Mutating a minibinder against the molybdopterin synthase catalytic subunit

The target was the molybdopterin synthase catalytic subunit: MKKIFLEGAIPSEFIADSIAKHQSKHSIGAHNIFLGQVRADEVDGKKVSAIEFTAYEEMALEKAHEIREAAFEKFDLTCLHIYHSLGNVAVGGVCIFVFVSAPRRKQVYEATEWLVNQVKTEVPIFGKEIFENEESQWKVNS

The starting minibinder was: SEEERFDRLIDEVLRENGIDPDSFTGKGYKWILKMAARENAGLPDDKLKALIREVFKQVNRYK

Folding the sequences together gives this model.
């Protein structure tokens, strides 16, 4: 799938559907799934209630394509899917979903770790923490 | 031009933080920082630059 962005939290049914779609690929021996969740962190005495995600979508898609290509060069993979939320995701919501499939388990473990690190460090996706009882604003109008 | 003004101020902030503005990473940050700068274009340069620093700090926390 070319798109990697979903509006809002990634629904559990989306993840279940992704698993189901791979059942016909009988050369797969292992799947690995990474789910990143918005945490209720505390920053300067305030608790996070949500994250607002923004991405430079054209550059993000280009980089994600490069990462996908590199993963297939580095690892013996059958399938690879990367999804990330855009917009508001409340604490507890899933904001990143990486789904890796291969004939054997070692490849999916190694590839998933590498992929998540690449996405987090290299793809231009930005999160603005929203705190309890505060508006979702850059600190520019106050 | 306004875009040249934004580029100059943002490049200064990125360099202060050890980021090459012409790198892929730098271009990504410039994109989000320009959105903030455009919404606050009426600020004088010193205040606009301070705002850019604060927005950079905020977006960097997610990474």

Nothing was measured in a lab: every structure and every mutation's effect came from a computer model's predictions.

1. Y29R, in the binder's second helix, scored far below the starting design. Tyr29 had rested against the target's Phe126, and with arginine there the binder could not be placed with confidence. A flexible, charged side chain was probably a poor substitute for a ring beside this hydrophobic residue. The starting sequence remained the working design.

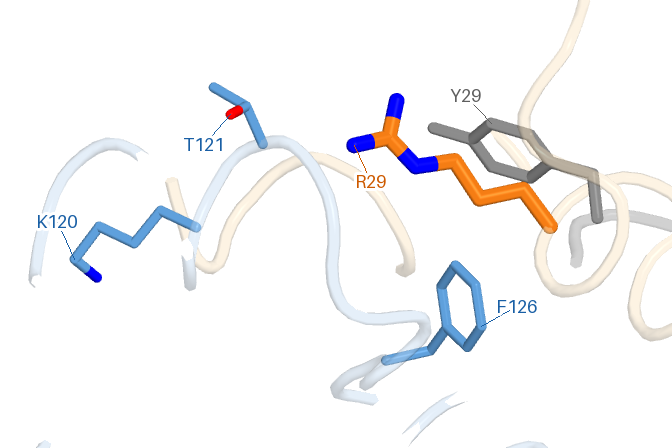
Y29R near target Lys120, Thr121 and Phe126, with the old side chain in gray, the new one in orange and target residues in blue. Throughout, dashed lines are the polar contacts of just the one model drawn; the description keeps to bonds found in a majority of the models.

2. Y62L, in the third helix, made predicted binding stronger. Tyr62 had touched the target's Ile51, Phe53 and Gly127 and hydrogen-bonded to its His84. Leucine kept Gly127 and picked up Glu129, giving up the rest. The smaller side chain may have fitted this version of the interface more easily, though the contacts alone did not explain the gain. This mutant became the working design.

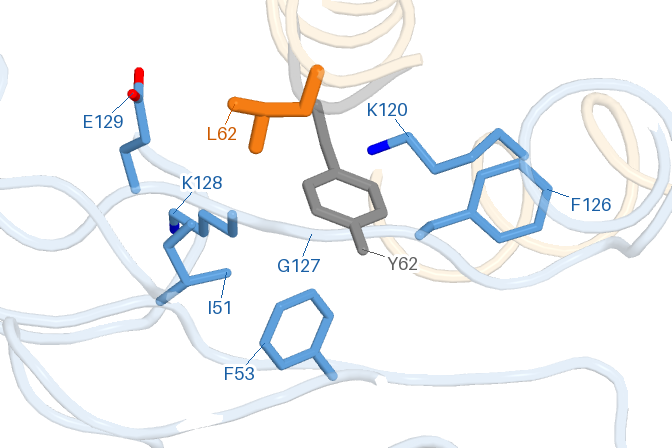
Y62L among target residues including Ile51, Phe53, Gly127 and Glu129.

3. W31I and A36Y, both in the second helix, were computed to be highly unfavorable together. Trp31 had covered the target's Ala55, Tyr56 and Phe126, while Ala36 sat against its Trp138. No reliable binding arrangement emerged for the mutant. Losing the broad indole ring, crowding the alanine's space, or both could have been responsible, and neither mutation was kept.

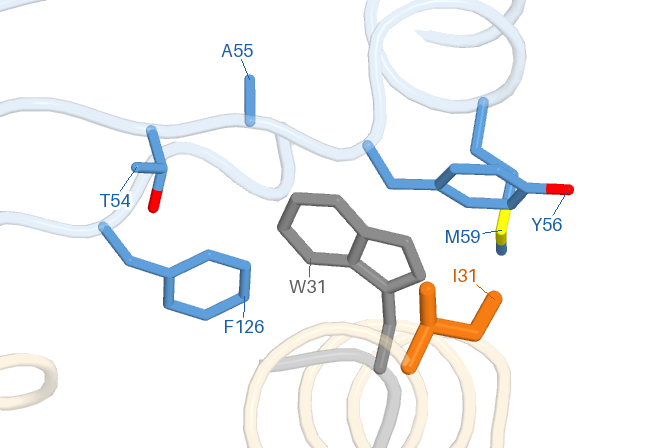
W31I beside target Ala55, Tyr56 and Phe126.

4. With G28T, W31V and E39K in the second helix, computed binding went down sharply, and the set was dropped. Gly28 had grazed the target's Tyr56, Met59, Pro124 and Phe126, and Glu39 had brushed its Gln137 and Trp138. The mutant's placement was uncertain. Threonine may have been too bulky, or valine too small to replace Trp31, but the charge reversal could also have contributed.

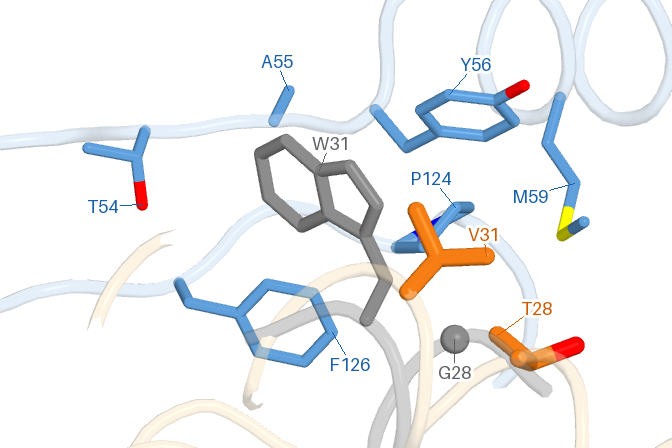
W31V and G28T with target Tyr56, Met59, Pro124 and Phe126.

5. Y29F left predicted binding about the same. Phenylalanine met the target's Phe126 as tyrosine had, although the binder's Lys27 lost its contact with target Met59. At this stage the ring appeared sufficient without its hydroxyl. With nothing gained, the working design retained Tyr29.

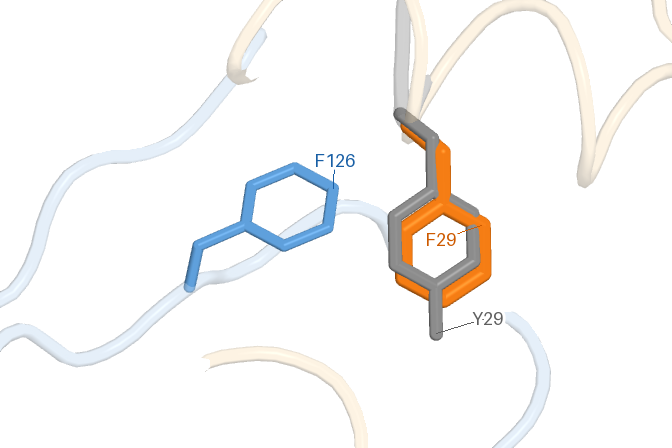
Y29F next to target Phe126.

6. The third-helix pair V55H and R61H was expected to reduce affinity and was not adopted. Val55 had leaned on the target's Trp138, and Arg61 had formed a salt bridge with its Glu129. The histidines only skimmed target Lys128 and Glu129, respectively. Elsewhere, binder Lys63 lost its hold on target Ile125 and Phe126, and binder Lys27 left target Met59. Shorter and mostly neutral, histidine was probably a poor stand-in for arginine, though neither mutation was tested alone.

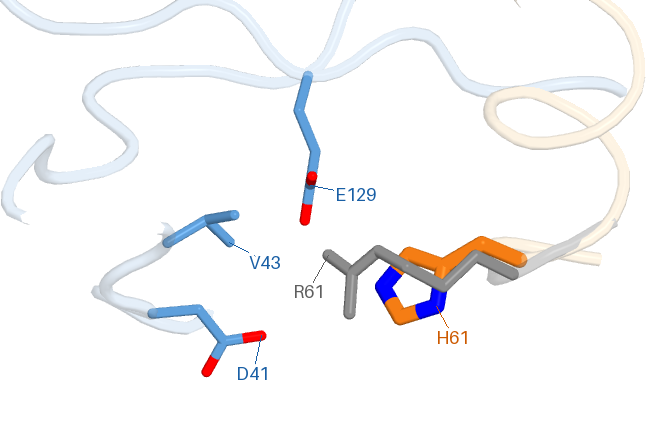
R61H near target Asp41, Val43 and Glu129.

7. Y29F combined with L62Y scored below the working design, which stayed as it was. Phe29 still touched the target's Phe126. Tyr62 exchanged leucine's contacts for target Phe53, His84 and Lys120, with a hydrogen bond to His84 and a backbone hydrogen bond to Lys120. Since Y29F alone had been neutral, the return to tyrosine was the likelier cause, despite its added bonds.

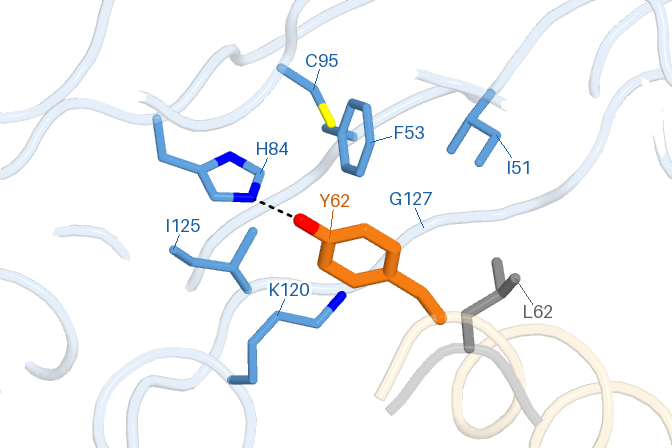
L62Y with target Phe53, His84, Lys120 and Gly127.

8. F24Y, G28W and N40F, all in the second helix, made predicted binding much weaker and were discarded. Phe24 had nestled against the target's Met59, Lys63 and Pro124, whereas Asn40 had no consistent partner. The mutant gave no trustworthy complex. Putting tryptophan where glycine already grazed the target plausibly caused a clash, but the other two mutations could not be excluded.

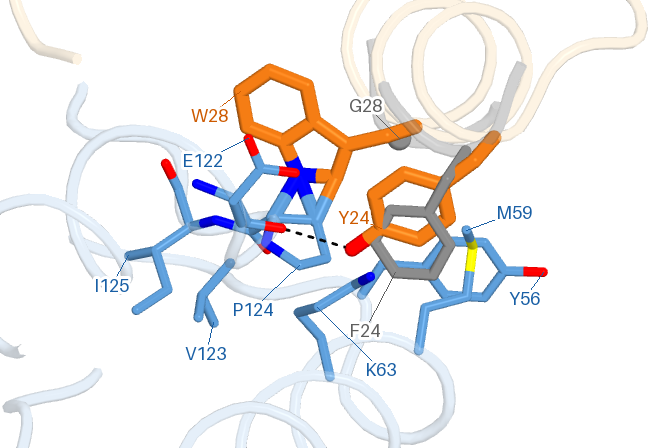
F24Y and G28W near target Tyr56, Met59, Lys63 and Pro124.

9. With K47E and V59Y in the third helix, computed binding went up. Val59 had contacted the target's Phe126 and Trp138, while Tyr59 lay along its Phe126, Gly127 and Lys128. Position 47 made no lasting contact with either side chain. A flat ring covering more of the target strand seemed the simplest explanation, although an indirect effect of the charge reversal remained possible. Both mutations entered the working design.

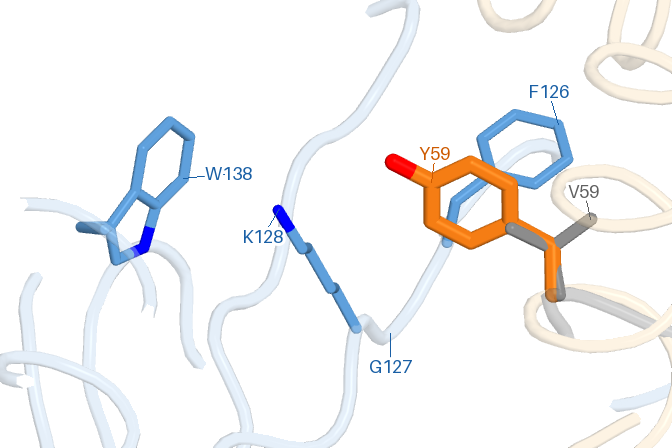
V59Y beside target Phe126, Gly127, Lys128 and Trp138.

10. A36E, in the second helix, scored about level with the working design and was left out. Ala36 by now had no regular target contact, and glutamate reached across to form a salt bridge with the target's Lys128. The attraction may have been offset by the cost of pulling water off the charges and restraining two flexible side chains.

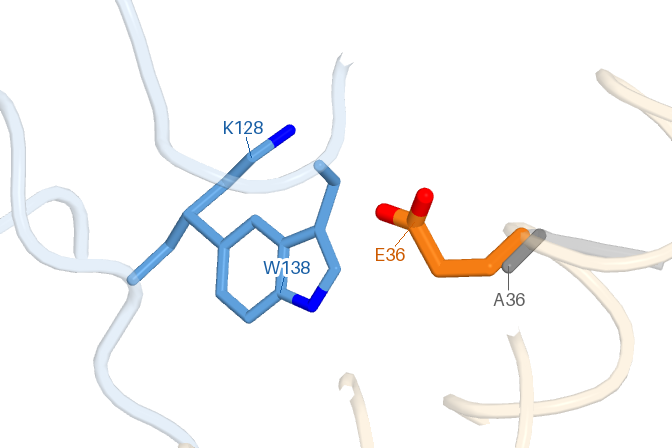
A36E with target Lys128 and Trp138.

11. K63V, at the binder's C-terminus, was computed to be unfavorable. Binder Lys63 had hydrogen-bonded to the backbone of the target's Val123 and Ile125 while lying against its Phe126. Valine managed only a glancing contact with target Lys120. It apparently lacked the reach and the hydrogen-bonding amino group that suited this site, so lysine stayed.

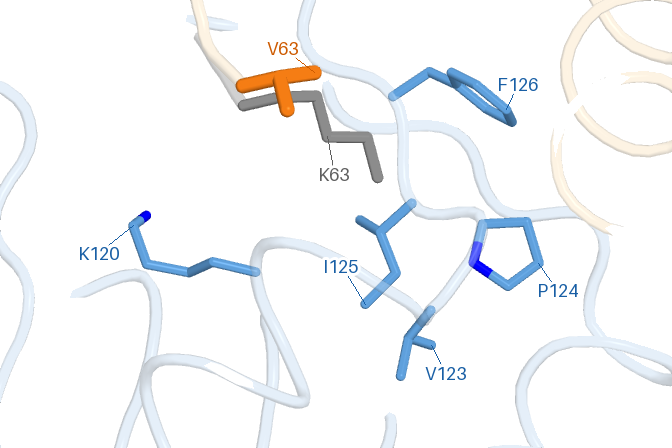
K63V near target Lys120, Val123, Ile125 and Phe126.

12. Together, W31Y and K63F were expected to reduce affinity greatly. Trp31 had spanned the target's Thr54, Ala55 and Tyr56, and binder Lys63 had supplied the hydrogen bonds to the target backbone. The mutant could not be positioned reliably. Tyrosine offered less surface than tryptophan, and phenylalanine's side chain could not donate those bonds, so either loss might have mattered. Both mutations were rejected.

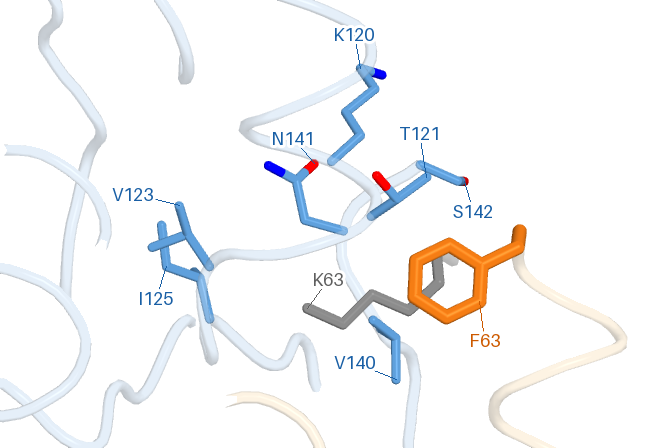
K63F with target residues including Lys120, Val123, Ile125 and Val140.

13. Predicted binding was far weaker with R61F, in the third helix. In the working design, Arg61 formed salt bridges with both Asp41 and Glu129 of the target, and without it no convincing complex was found. This acidic patch seemed to favor a long, positively charged side chain, consistent with the earlier decline in the mutant containing R61H. Arginine was retained.

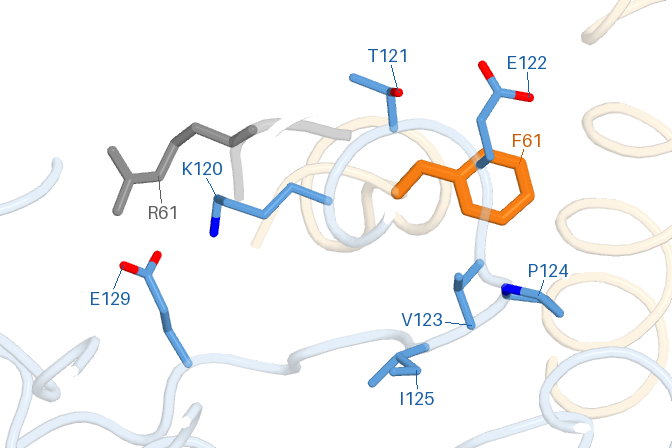
R61F laid onto the earlier design's pose, with target Lys120 through Ile125 and Glu129.

14. The triple mutant T25V, V55L and L62Y scored above the working design and replaced it. In the second helix, Val25 settled against the target's Glu122, which threonine had only brushed. In the third, Leu55 lightly touched target Lys128, where valine had lacked a steady partner. Tyr62 met target Phe53, His84, Lys120 and Gly127, with the same hydrogen bonds as in mutant 7. Because leucine had previously done better here, either tyrosine's value depended on its neighbors, now including Tyr59, or the other two mutations outweighed its cost.

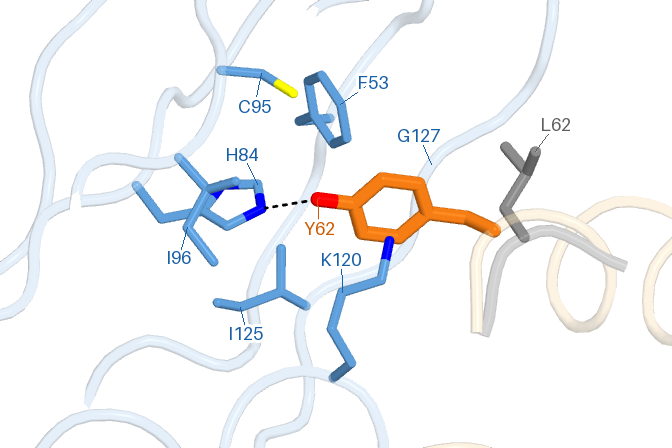
L62Y among target Phe53, His84, Lys120 and Gly127.

15. When Y29F was made in this new working design, computed binding went down. Both rings contacted the target's Phe126, so the contacts did not reveal why the hydroxyl now mattered. The same mutation had been neutral in mutant 5, a reminder that a result need not transfer between backgrounds. Tyr29 stayed.

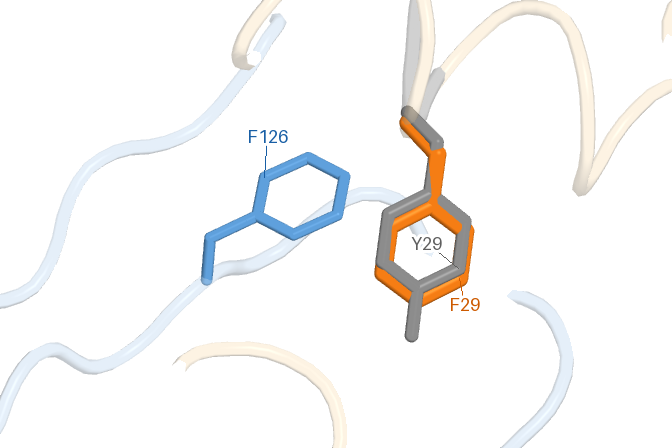
Y29F alongside target Phe126.

16. Q58R, in the third helix, was computed to be unfavorable and was set aside. Gln58 had only grazed the target's Gly127 and Lys128, whereas arginine pressed against Lys128 and hydrogen-bonded to the backbone of target Glu129. Placing a positive charge beside that lysine may have cost more than the added contacts returned.

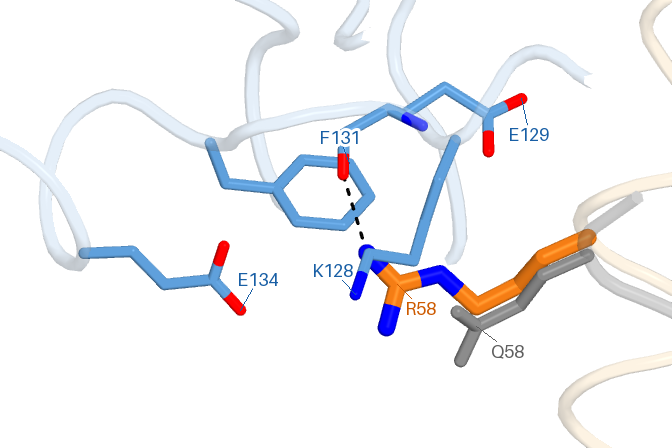
Q58R near target Lys128, Glu129, Phe131 and Glu134.

17. Y29M, W31Y and I32F, clustered in the second helix, scored far below the working design and were not kept. All three original residues had touched the target's Phe126, with Ile32 also reaching its Thr54 and Trp31 covering Thr54 through Tyr56. The mutant had no dependable binding mode. Reshaping this much of the hydrophobic face probably spoiled its fit, though no single mutation could be blamed.

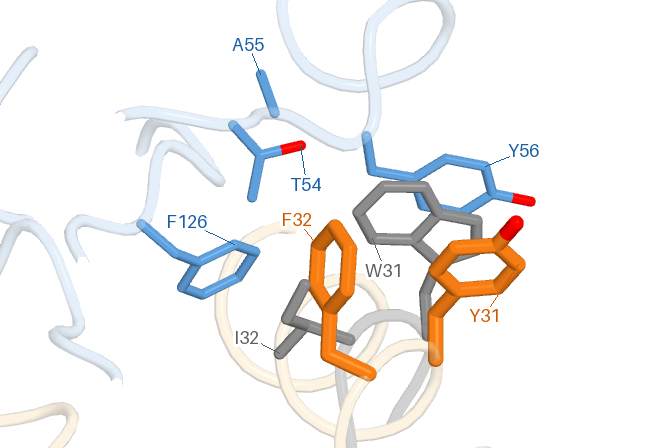
I32F and W31Y with target Thr54, Ala55, Tyr56 and Phe126.

The best design overall was mutant 14: SEEERFDRLIDEVLRENGIDPDSFVGKGYKWILKMAARENAGLPDDELKALIRELFKQYNRYK

It carried T25V, K47E, V55L and V59Y, with position 62 back at its original tyrosine. It scored far above the starting design, and its interface was predicted with moderate confidence.

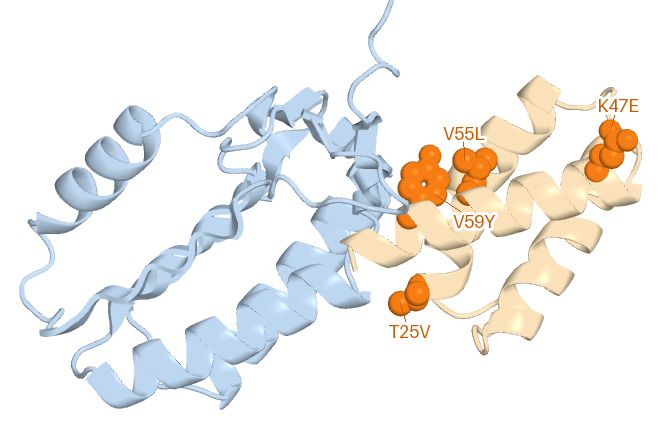
The final complex, with the target in pale blue, the binder in pale orange and side chains that differ from the start as orange spheres.

Overall, the predictions favored a binder that surrounded the target's Phe126 with aromatic and hydrophobic side chains: Tyr29, Trp31, Ile32 and Tyr59. Trp31 also covered the target strand from Thr54 to Tyr56, and Tyr59 extended along target Gly127 and Lys128. Nearby, the binder's Phe24 supplied a ring for target Met59, Lys63 and Pro124, and Val25 offered a small nonpolar contact with target Glu122.

They also favored two long, basic side chains on the binder: arginine at 61 for the target's Glu129, and lysine at 63 for the backbone of its Val123 and Ile125. Position 62 accommodated leucine or tyrosine, and was best judged together with its neighbors.

The changes to avoid, on these predictions, were arginine at 29 or 58, loss of the Tyr29 hydroxyl in the final background, and hydrophobic replacements at 61 or 63. Every mutant that shrank Trp31 or enlarged Gly28 also fared badly, though always alongside other mutations. An extra salt bridge or hydrogen bond was not in itself enough to strengthen predicted binding.